Researcher: A phenylalanine on a target helix, with leucine, isoleucine and methionine nearby, marks this site on a ParB/RepB/Spo0J family partition protein.

The target sequence is MSNIKGPLISSQRYLDKAKVDDRAARFKRFIVSVYPIVLRGQQYTILMDGHHNYAAAKLAGIEPDYRPITKKVQRILGEMSGREREAFFINNVTDSNYYFVETGEVVHELVMPDTSCKFQAHAGNQWIFGGAA

The starting minibinder, 94 residues long, is GGRLPGETGEEATRRVAQAVVDKLDALVAIFSSPKSSKREKLGAELEILIVMHALVDFNPEAFEKFAKRLKAEGQKEAYKMAEEVAAEDRGKKQ

The predicted pose of the binder on its target:
């Protein structure tokens, strides 16, 4: 059974291109961690970890090995209500608004409103992971 | 994003790693503060784990330096999180 339940999305765009190229040339298996979740009524799968491995897998033409999140992360999320989990993921982006990993298109339903959100959160996240192809 | 004008790849890597470490320091401050609510601490814990996984993948040397500093500063819970993240990361590399 696939750990994917709906389109793969991420809020982390930064990639170290040299690292991606090196892994694409050397690795035979590309482990990534994913988390299926319903956000604002739509089913998605969040790419939680392994962004360099994902990009390297695409360059190498090899399907990633999609694994669930770790037991520690599962425990923390399990201590949250469904409403709290949804609020966490909608309000805590890494370096960009959510985008569909396969196309690069922004997930418009999950864009934070300019008038109700701290602009510093958006700007701060971009400095962490911005700029990689 | 990406490199700033005139910046080498090594300079960009250092700048990004420092920005991630600064984010982690802020999160650890929230996580460890008696002023933080239980919900704020739970959210900070999750975000620390996510960002630690990103850092160890991106720049393992910066991650190791950060983890050593956590230990030296007596941040026992955050250091334990870093140990767990490092172990999980080792399992993803062949």

How do they meet?

Modeller: Every structure and effect here comes from a computed prediction of the interface, and none is measured. Binder helix 2 lays L46, E47 and I50 against that phenylalanine, F88, and reaches the target's polar D49, H52 and R23 further along. Helix 1 touches target Y14, while helix 4 meets target I31, S33 and K72.

Researcher: Take G to E at position 91 with K to L at position 93. Binder G91 grazes target I31, and K93 sits near the like charge of target R23.

Modeller: Predicted affinity is about the same, so the start remains the incumbent. L93 rests on target F27, and E91 still only grazes I31. Relieving the charge repulsion brings no evident benefit in this pairing.

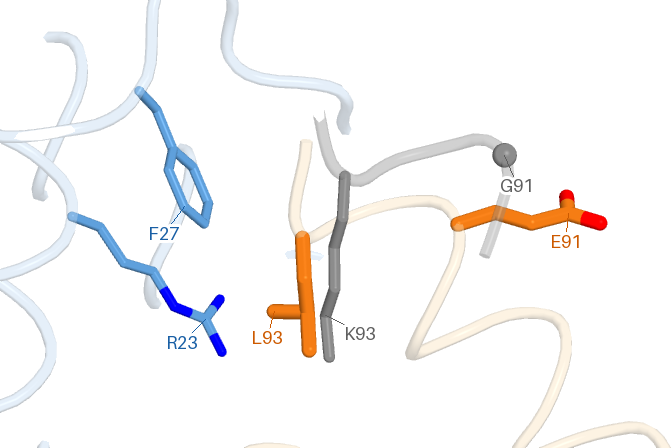
K to L at position 93 and G to E at position 91, with old side chains gray, new ones orange, and target R23 and F27 blue. In every panel, a dashed line is a polar contact in that particular model; some don't hold up in repeat predictions, and the text doesn't count them.

Researcher: What about K to F at position 92? The lysine touches target I31, hydrogen-bonds to S33 and forms a salt bridge with D49.

Modeller: Affinity is expected to hold level, and the incumbent stays. The pose shifts, with the ring against target I31, V32, D49 and G50 and its backbone bonded to target N53. New packing may offset the lost polar bonds.

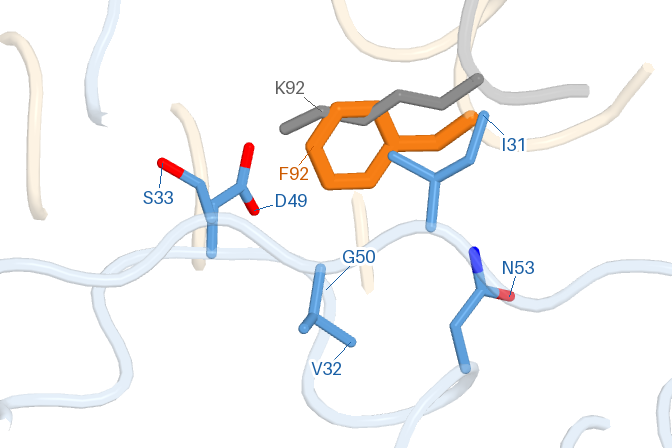
K to F at position 92, with target I31, V32, S33, D49, G50 and N53.

Researcher: Binder H53 lies against target D49 and hydrogen-bonds to it. What does H to N at position 53 do?

Modeller: It is expected to enhance affinity, and this variant becomes the incumbent. The asparagine touches D49 without that hydrogen bond, the pose shifts, and binder V16 meets target F129. A smaller side chain may let the helix settle better.

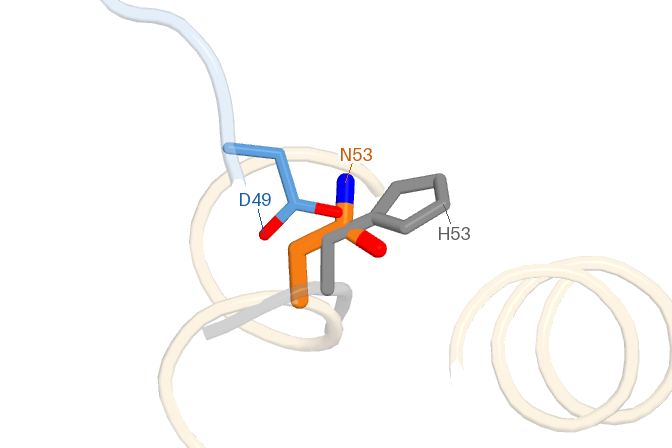
H to N at position 53, beside target D49.

Researcher: Consider V to I at position 16 with L to V at position 46. V16 touches target F129, and L46 nestles among target I76, L77, M80 and F88.

Modeller: The predicted loss is large, and neither substitution is kept. No reliable binding pose emerges. Valine may be too short for that hydrophobic patch, though this pair alone cannot assign blame.

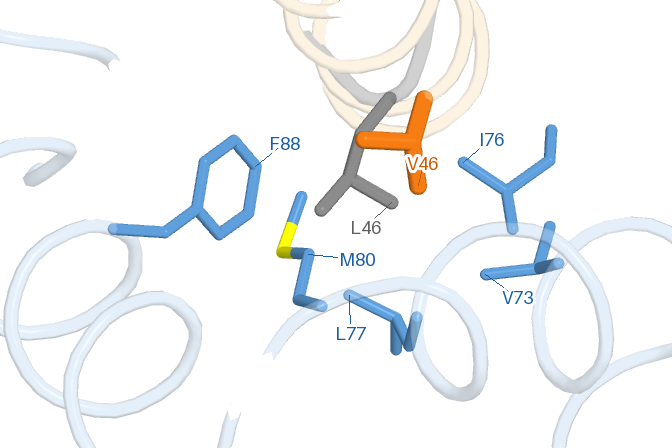
L to V at position 46, with target V73, I76, L77, M80 and F88.

Researcher: And E to Y at position 45 with E to Y at position 88? E45 forms salt bridges with target K72 and R75 and touches I76, while E88 rests on target T70.

Modeller: The pair is expected to reduce affinity sharply and is dropped. Y45 contacts target K72 and I76, hydrogen-bonding to the lysine, and Y88 stays on T70. Losing the salt bridges may contribute, as may losing binder K92's bond to target S33.

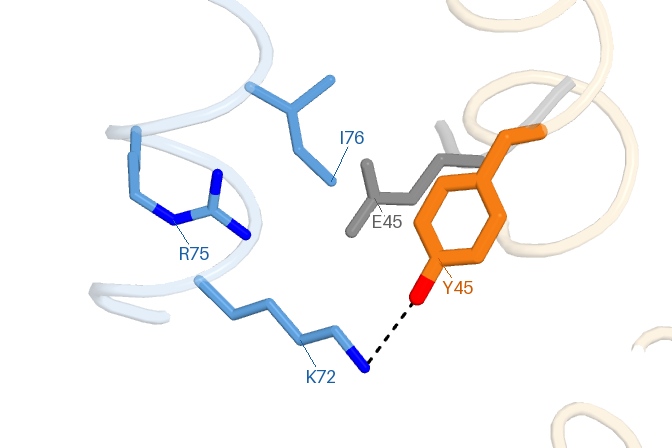
E to Y at position 45, with target K72, R75 and I76.

Researcher: What happens with L to V at position 46 alone, replacing the leucine that contacts target I76, L77, M80 and F88?

Modeller: There is a large predicted loss, with no dependable pose, so leucine stays. This substitution suffices to explain the earlier loss alongside position 16. Shorter, beta-branched valine probably underfills the patch, and it also suits a helix less well.

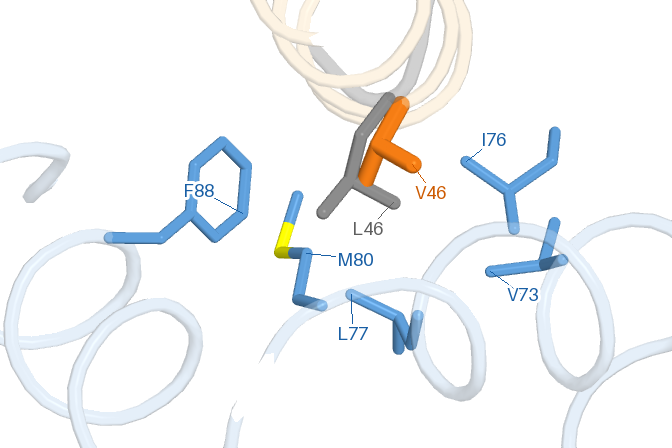
L to V at position 46, among target V73, I76, L77, M80 and F88.

Researcher: Binder L49 leans on target K72. How does L to F at position 49 fare?

Modeller: It is expected to reduce affinity and is not retained. The ring reaches target V73 and I76 as well as K72, so the contacts do not explain the loss. Its bulk may fit awkwardly.

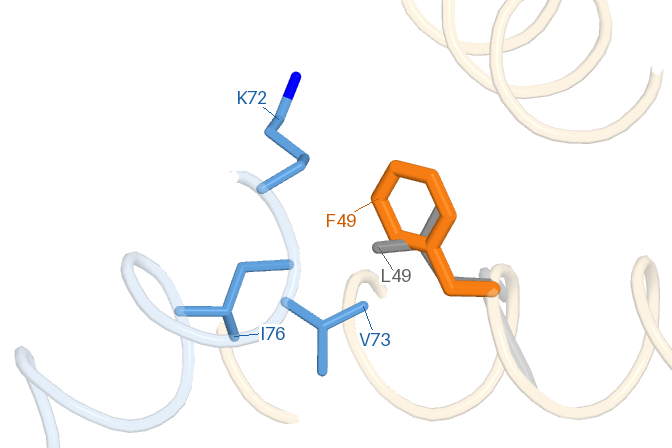
L to F at position 49, with target K72, V73 and I76.

Researcher: Take F to L at position 58 with D to H at position 89. F58 touches target Y14, and D89 has no steady partner.

Modeller: A predicted gain makes this the incumbent. L58 contacts target Y14 and H52, H89 brushes target R23, and binder T13 gains hydrogen bonds to target Y14 and D16. Binder K93 also no longer sits close to R23. Leucine may fit more neatly, but neither substitution can be credited separately.

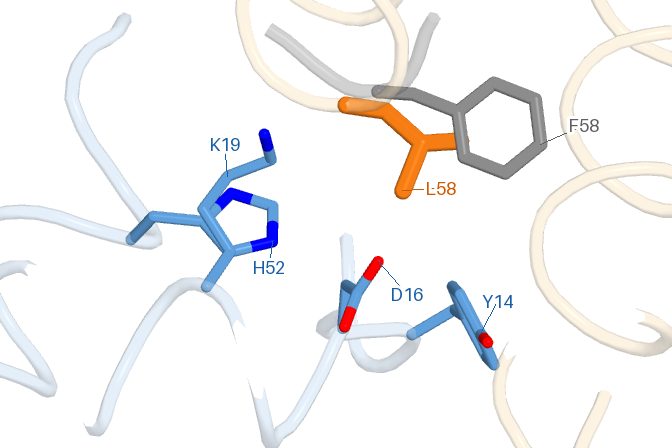
F to L at position 58, with target Y14, D16, K19 and H52.

Researcher: What of G to K at position 91, where glycine only skims target I31?

Modeller: Modelled affinity hardly moves, and glycine stays. Lysine skims I31 too, suggesting a position at the margin of the interface.

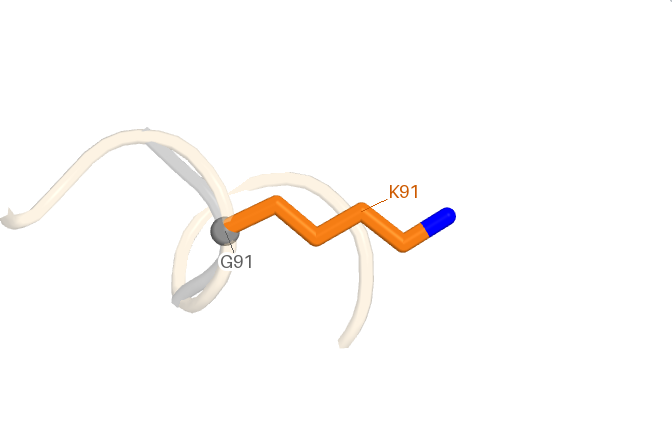
G to K at position 91, with no target residue close enough to be drawn.

Researcher: Now R to K at position 39 with E to W at position 47. R39 pairs with target E84 and touches F119, while E47 lies on target F88 and N92.

Modeller: No real change in affinity is predicted, so the incumbent stands. K39 preserves the salt bridge and W47 adds target V93, but binder I50 loses target F88. The gains and losses may cancel.

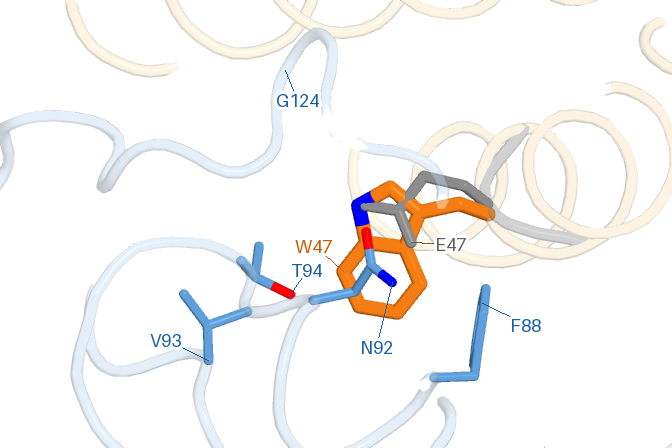
E to W at position 47, with target F88, N92, V93, T94 and G124.

Researcher: How about E to W at position 45 with I to V at position 50? In the incumbent, E45 touches target I76, and I50 contacts target M48 and F88.

Modeller: A large predicted loss rules the pair out. The binder cannot be placed with confidence. Tryptophan might crowd the target helix, or valine might leave a gap beside F88.

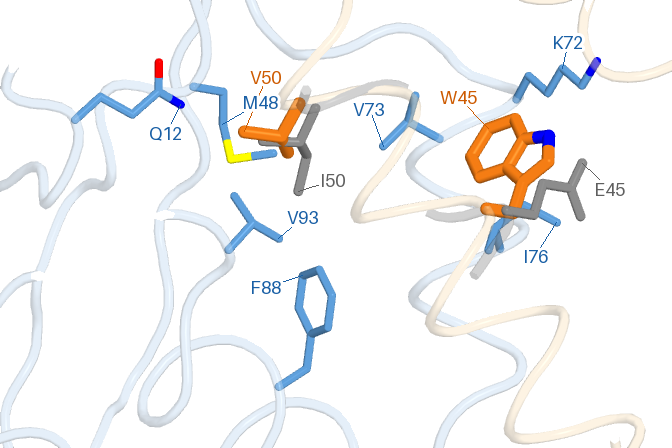
I to V at position 50 and E to W at position 45, with target residues including M48, K72, I76 and F88.

Researcher: Consider E to Q at position 40 with L to P at position 42. E40 has no stable contact, whereas L42 covers target I76, E79 and M80.

Modeller: This variant is expected to reduce affinity and is set aside. Q40 remains unengaged, P42 scarcely reaches I76 and M80, and binder L46 loses target M80. Proline is the likelier cause, since it offers less surface and tends to distort helices.

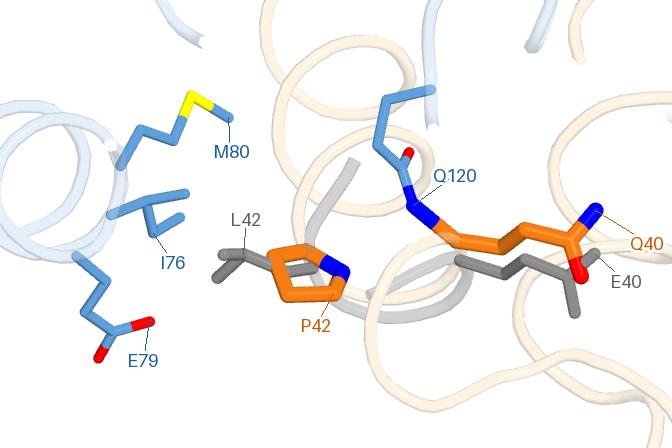
L to P at position 42 and E to Q at position 40, with target I76, E79, M80 and Q120.

Researcher: And G to F at position 1 with K to W at position 93? The old residues lightly touch target Y14 and F27, respectively.

Modeller: Expected affinity is much the same, and neither is adopted. F1 lies against target Y14, D95 and F129, and W93 against target N53. Contacts from potentially mobile chain ends may be worth little.

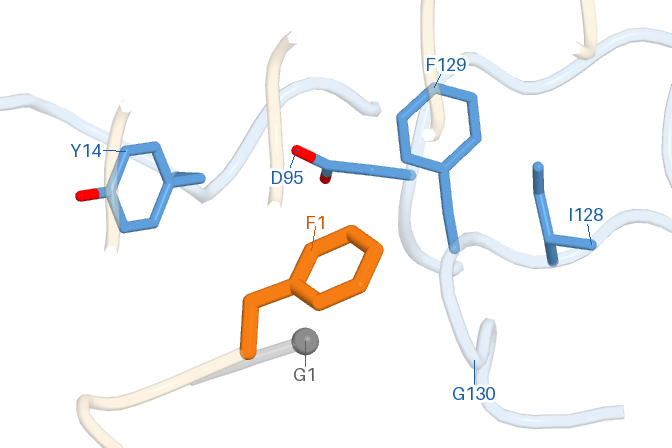
G to F at position 1, with target Y14, D95, I128, F129 and G130.

Researcher: What about L to R at position 42 with E to K at position 84? L42 rests on target I76, E79 and M80, and binder E84 forms a salt bridge with target K72.

Modeller: Together they are expected to reduce affinity greatly, so the incumbent holds. R42 pairs with target E79 but approaches the positive K72 and R75, while K84 has no steady partner. Lost packing and unfavorable charge probably both contribute.

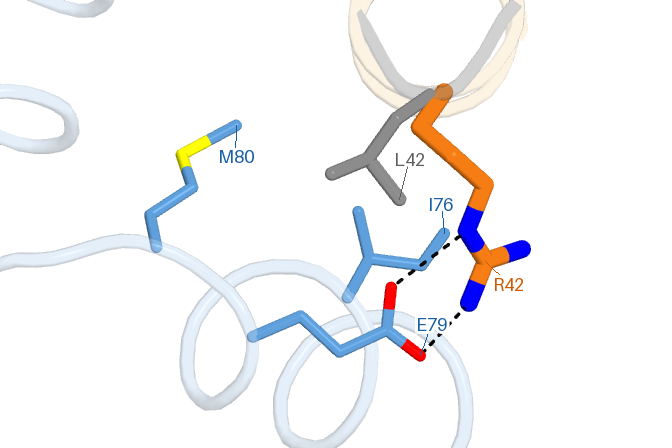
L to R at position 42, with target I76, E79 and M80.

Researcher: Take T to V at position 13 with A to E at position 87. T13 hydrogen-bonds to target Y14 and D16, and A87 makes no lasting contact.

Modeller: The predicted effect on affinity is neutral, and the incumbent is unchanged. V13 touches D16 without those bonds, and E87 stays free. The threonine's bonds therefore seem dispensable here.

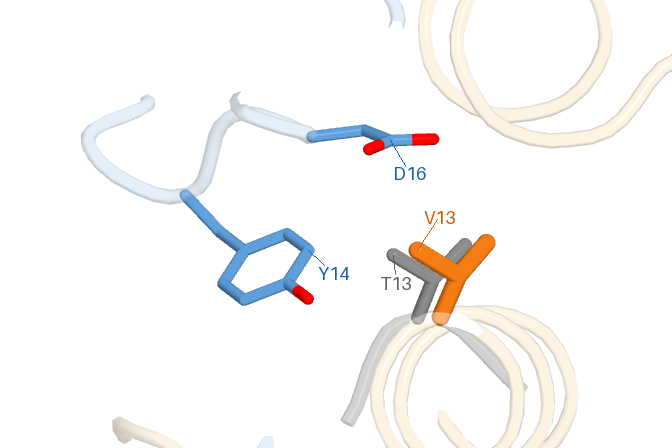
T to V at position 13, with target Y14 and D16.

Researcher: How do L to N at position 27 and A to T at position 54 fare together? L27 just brushes target N125, as A54 does target Q12.

Modeller: Computed affinity stays about level, so neither carries forward. N27 has no steady contact, and T54 hydrogen-bonds to Q12. Binder L58 loses target H52, possibly offsetting that bond.

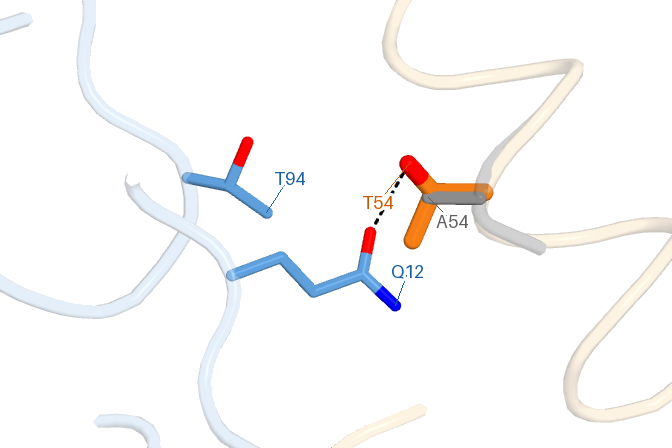
A to T at position 54, with target Q12 and T94.

Researcher: Now E to D at position 45 with D to S at position 57. E45 touches target I76. D57 forms a salt bridge with target R23 and a hydrogen bond with H52, though it lies near the negative D49.

Modeller: The predicted loss is large, and both are discarded. The pose shifts, D45 hardly reaches I76, and S57 makes only a backbone hydrogen bond to target K19. Binder T13 loses its bonds too. Removing the aspartate's polar anchor is a plausible cause, but shortening position 45 may also matter.

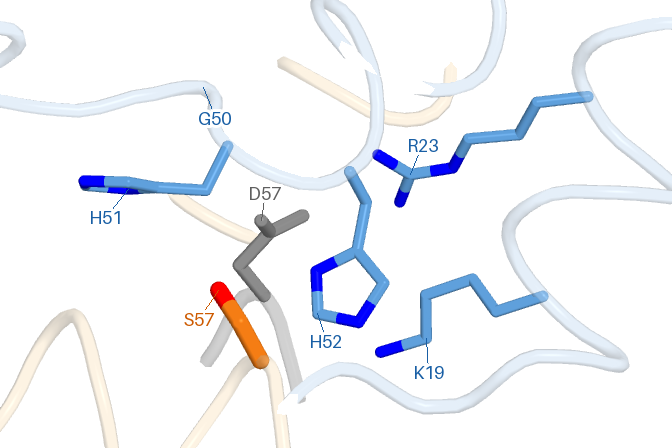
D to S at position 57, with target K19, R23, G50, H51 and H52.

Researcher: Consider A to G at position 12 with V to A at position 20. A12 sits against target Y14, and V20 against target W127.

Modeller: Little change in affinity is expected, and the incumbent remains. G12 only grazes Y14, and A20 has no steady contact, suggesting that the original packing contributes little.

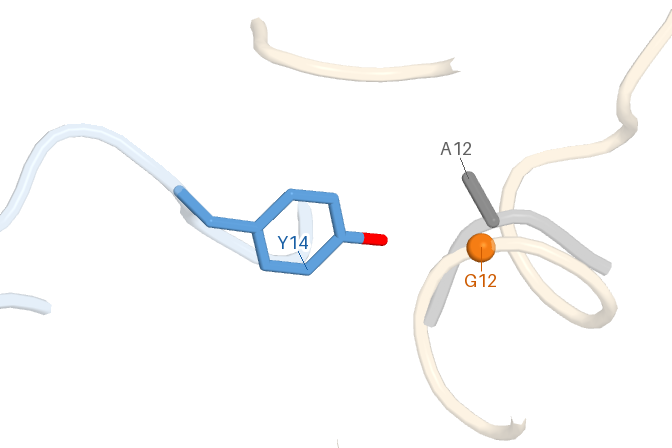
A to G at position 12, beside target Y14.

Researcher: And V to K at position 20 with K to L at position 93? V20 contacts target W127, while K93 skims target F27.

Modeller: The pair is expected to enhance affinity and becomes the incumbent. K20 lightly touches target T94 and D95, and L93 settles on F27. Hydrophobic contact and a positive charge near D95 may both help. The same leucine brings no predicted gain in its earlier pairing, so it cannot take the credit alone.

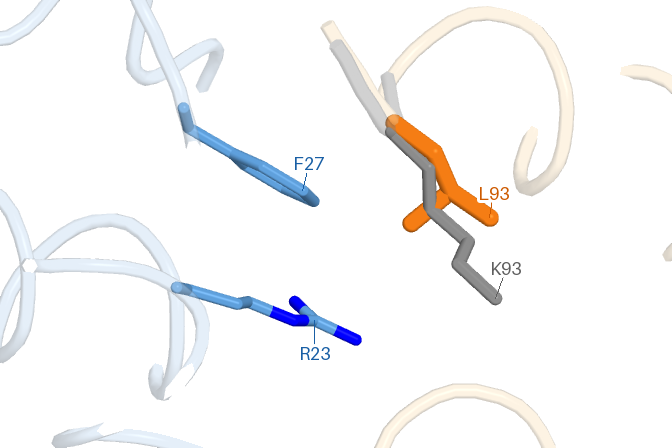
K to L at position 93, with target R23 and F27.

Researcher: Which variant is best overall?

Modeller: That one, with a large predicted gain over the start and a confidently modelled interface. It carries V to K at position 20, H to N at position 53, F to L at position 58, D to H at position 89 and K to L at position 93.

Its sequence is GGRLPGETGEEATRRVAQAKVDKLDALVAIFSSPKSSKREKLGAELEILIVMNALVDLNPEAFEKFAKRLKAEGQKEAYKMAEEVAAEHRGKLQ

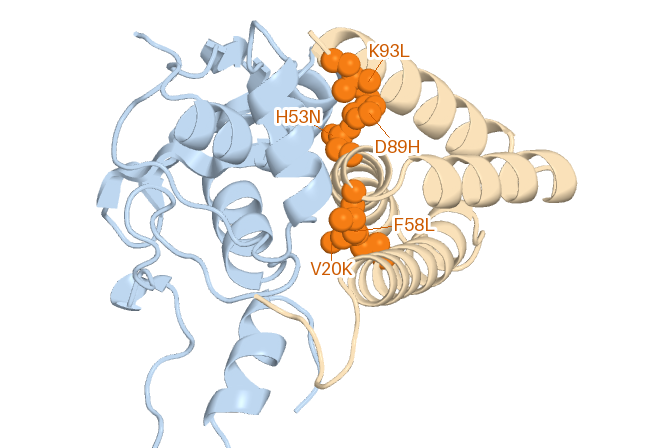
The whole final complex, with the target pale blue, the binder pale orange and side chains that differ from the start as orange spheres.

Researcher: What does this target want from a binder?

Modeller: The predictions favor an aliphatic face on binder helix 2. The clearest requirement is leucine at 46, against target I76, L77, M80 and F88. Leucine also suits 49 better than phenylalanine, and paired substitutions suggest keeping L42 and I50.

Around that core, they favor asparagine over histidine at binder position 53. They also lean toward acidic residues: D57 facing target R23 and H52, and glutamates at 45 and 84 beside the target helix bearing K72, although that evidence comes from pairs. Binder L58 with H89, and K20 with L93, are likewise favored as pairs.

The predictions argue against valine at 46 and, less directly, against proline or arginine at 42, aromatic or shortened side chains at 45, and added positive charge near target K72 and R75. Extra aromatic contacts at the chain ends bring no evident gain in predicted affinity.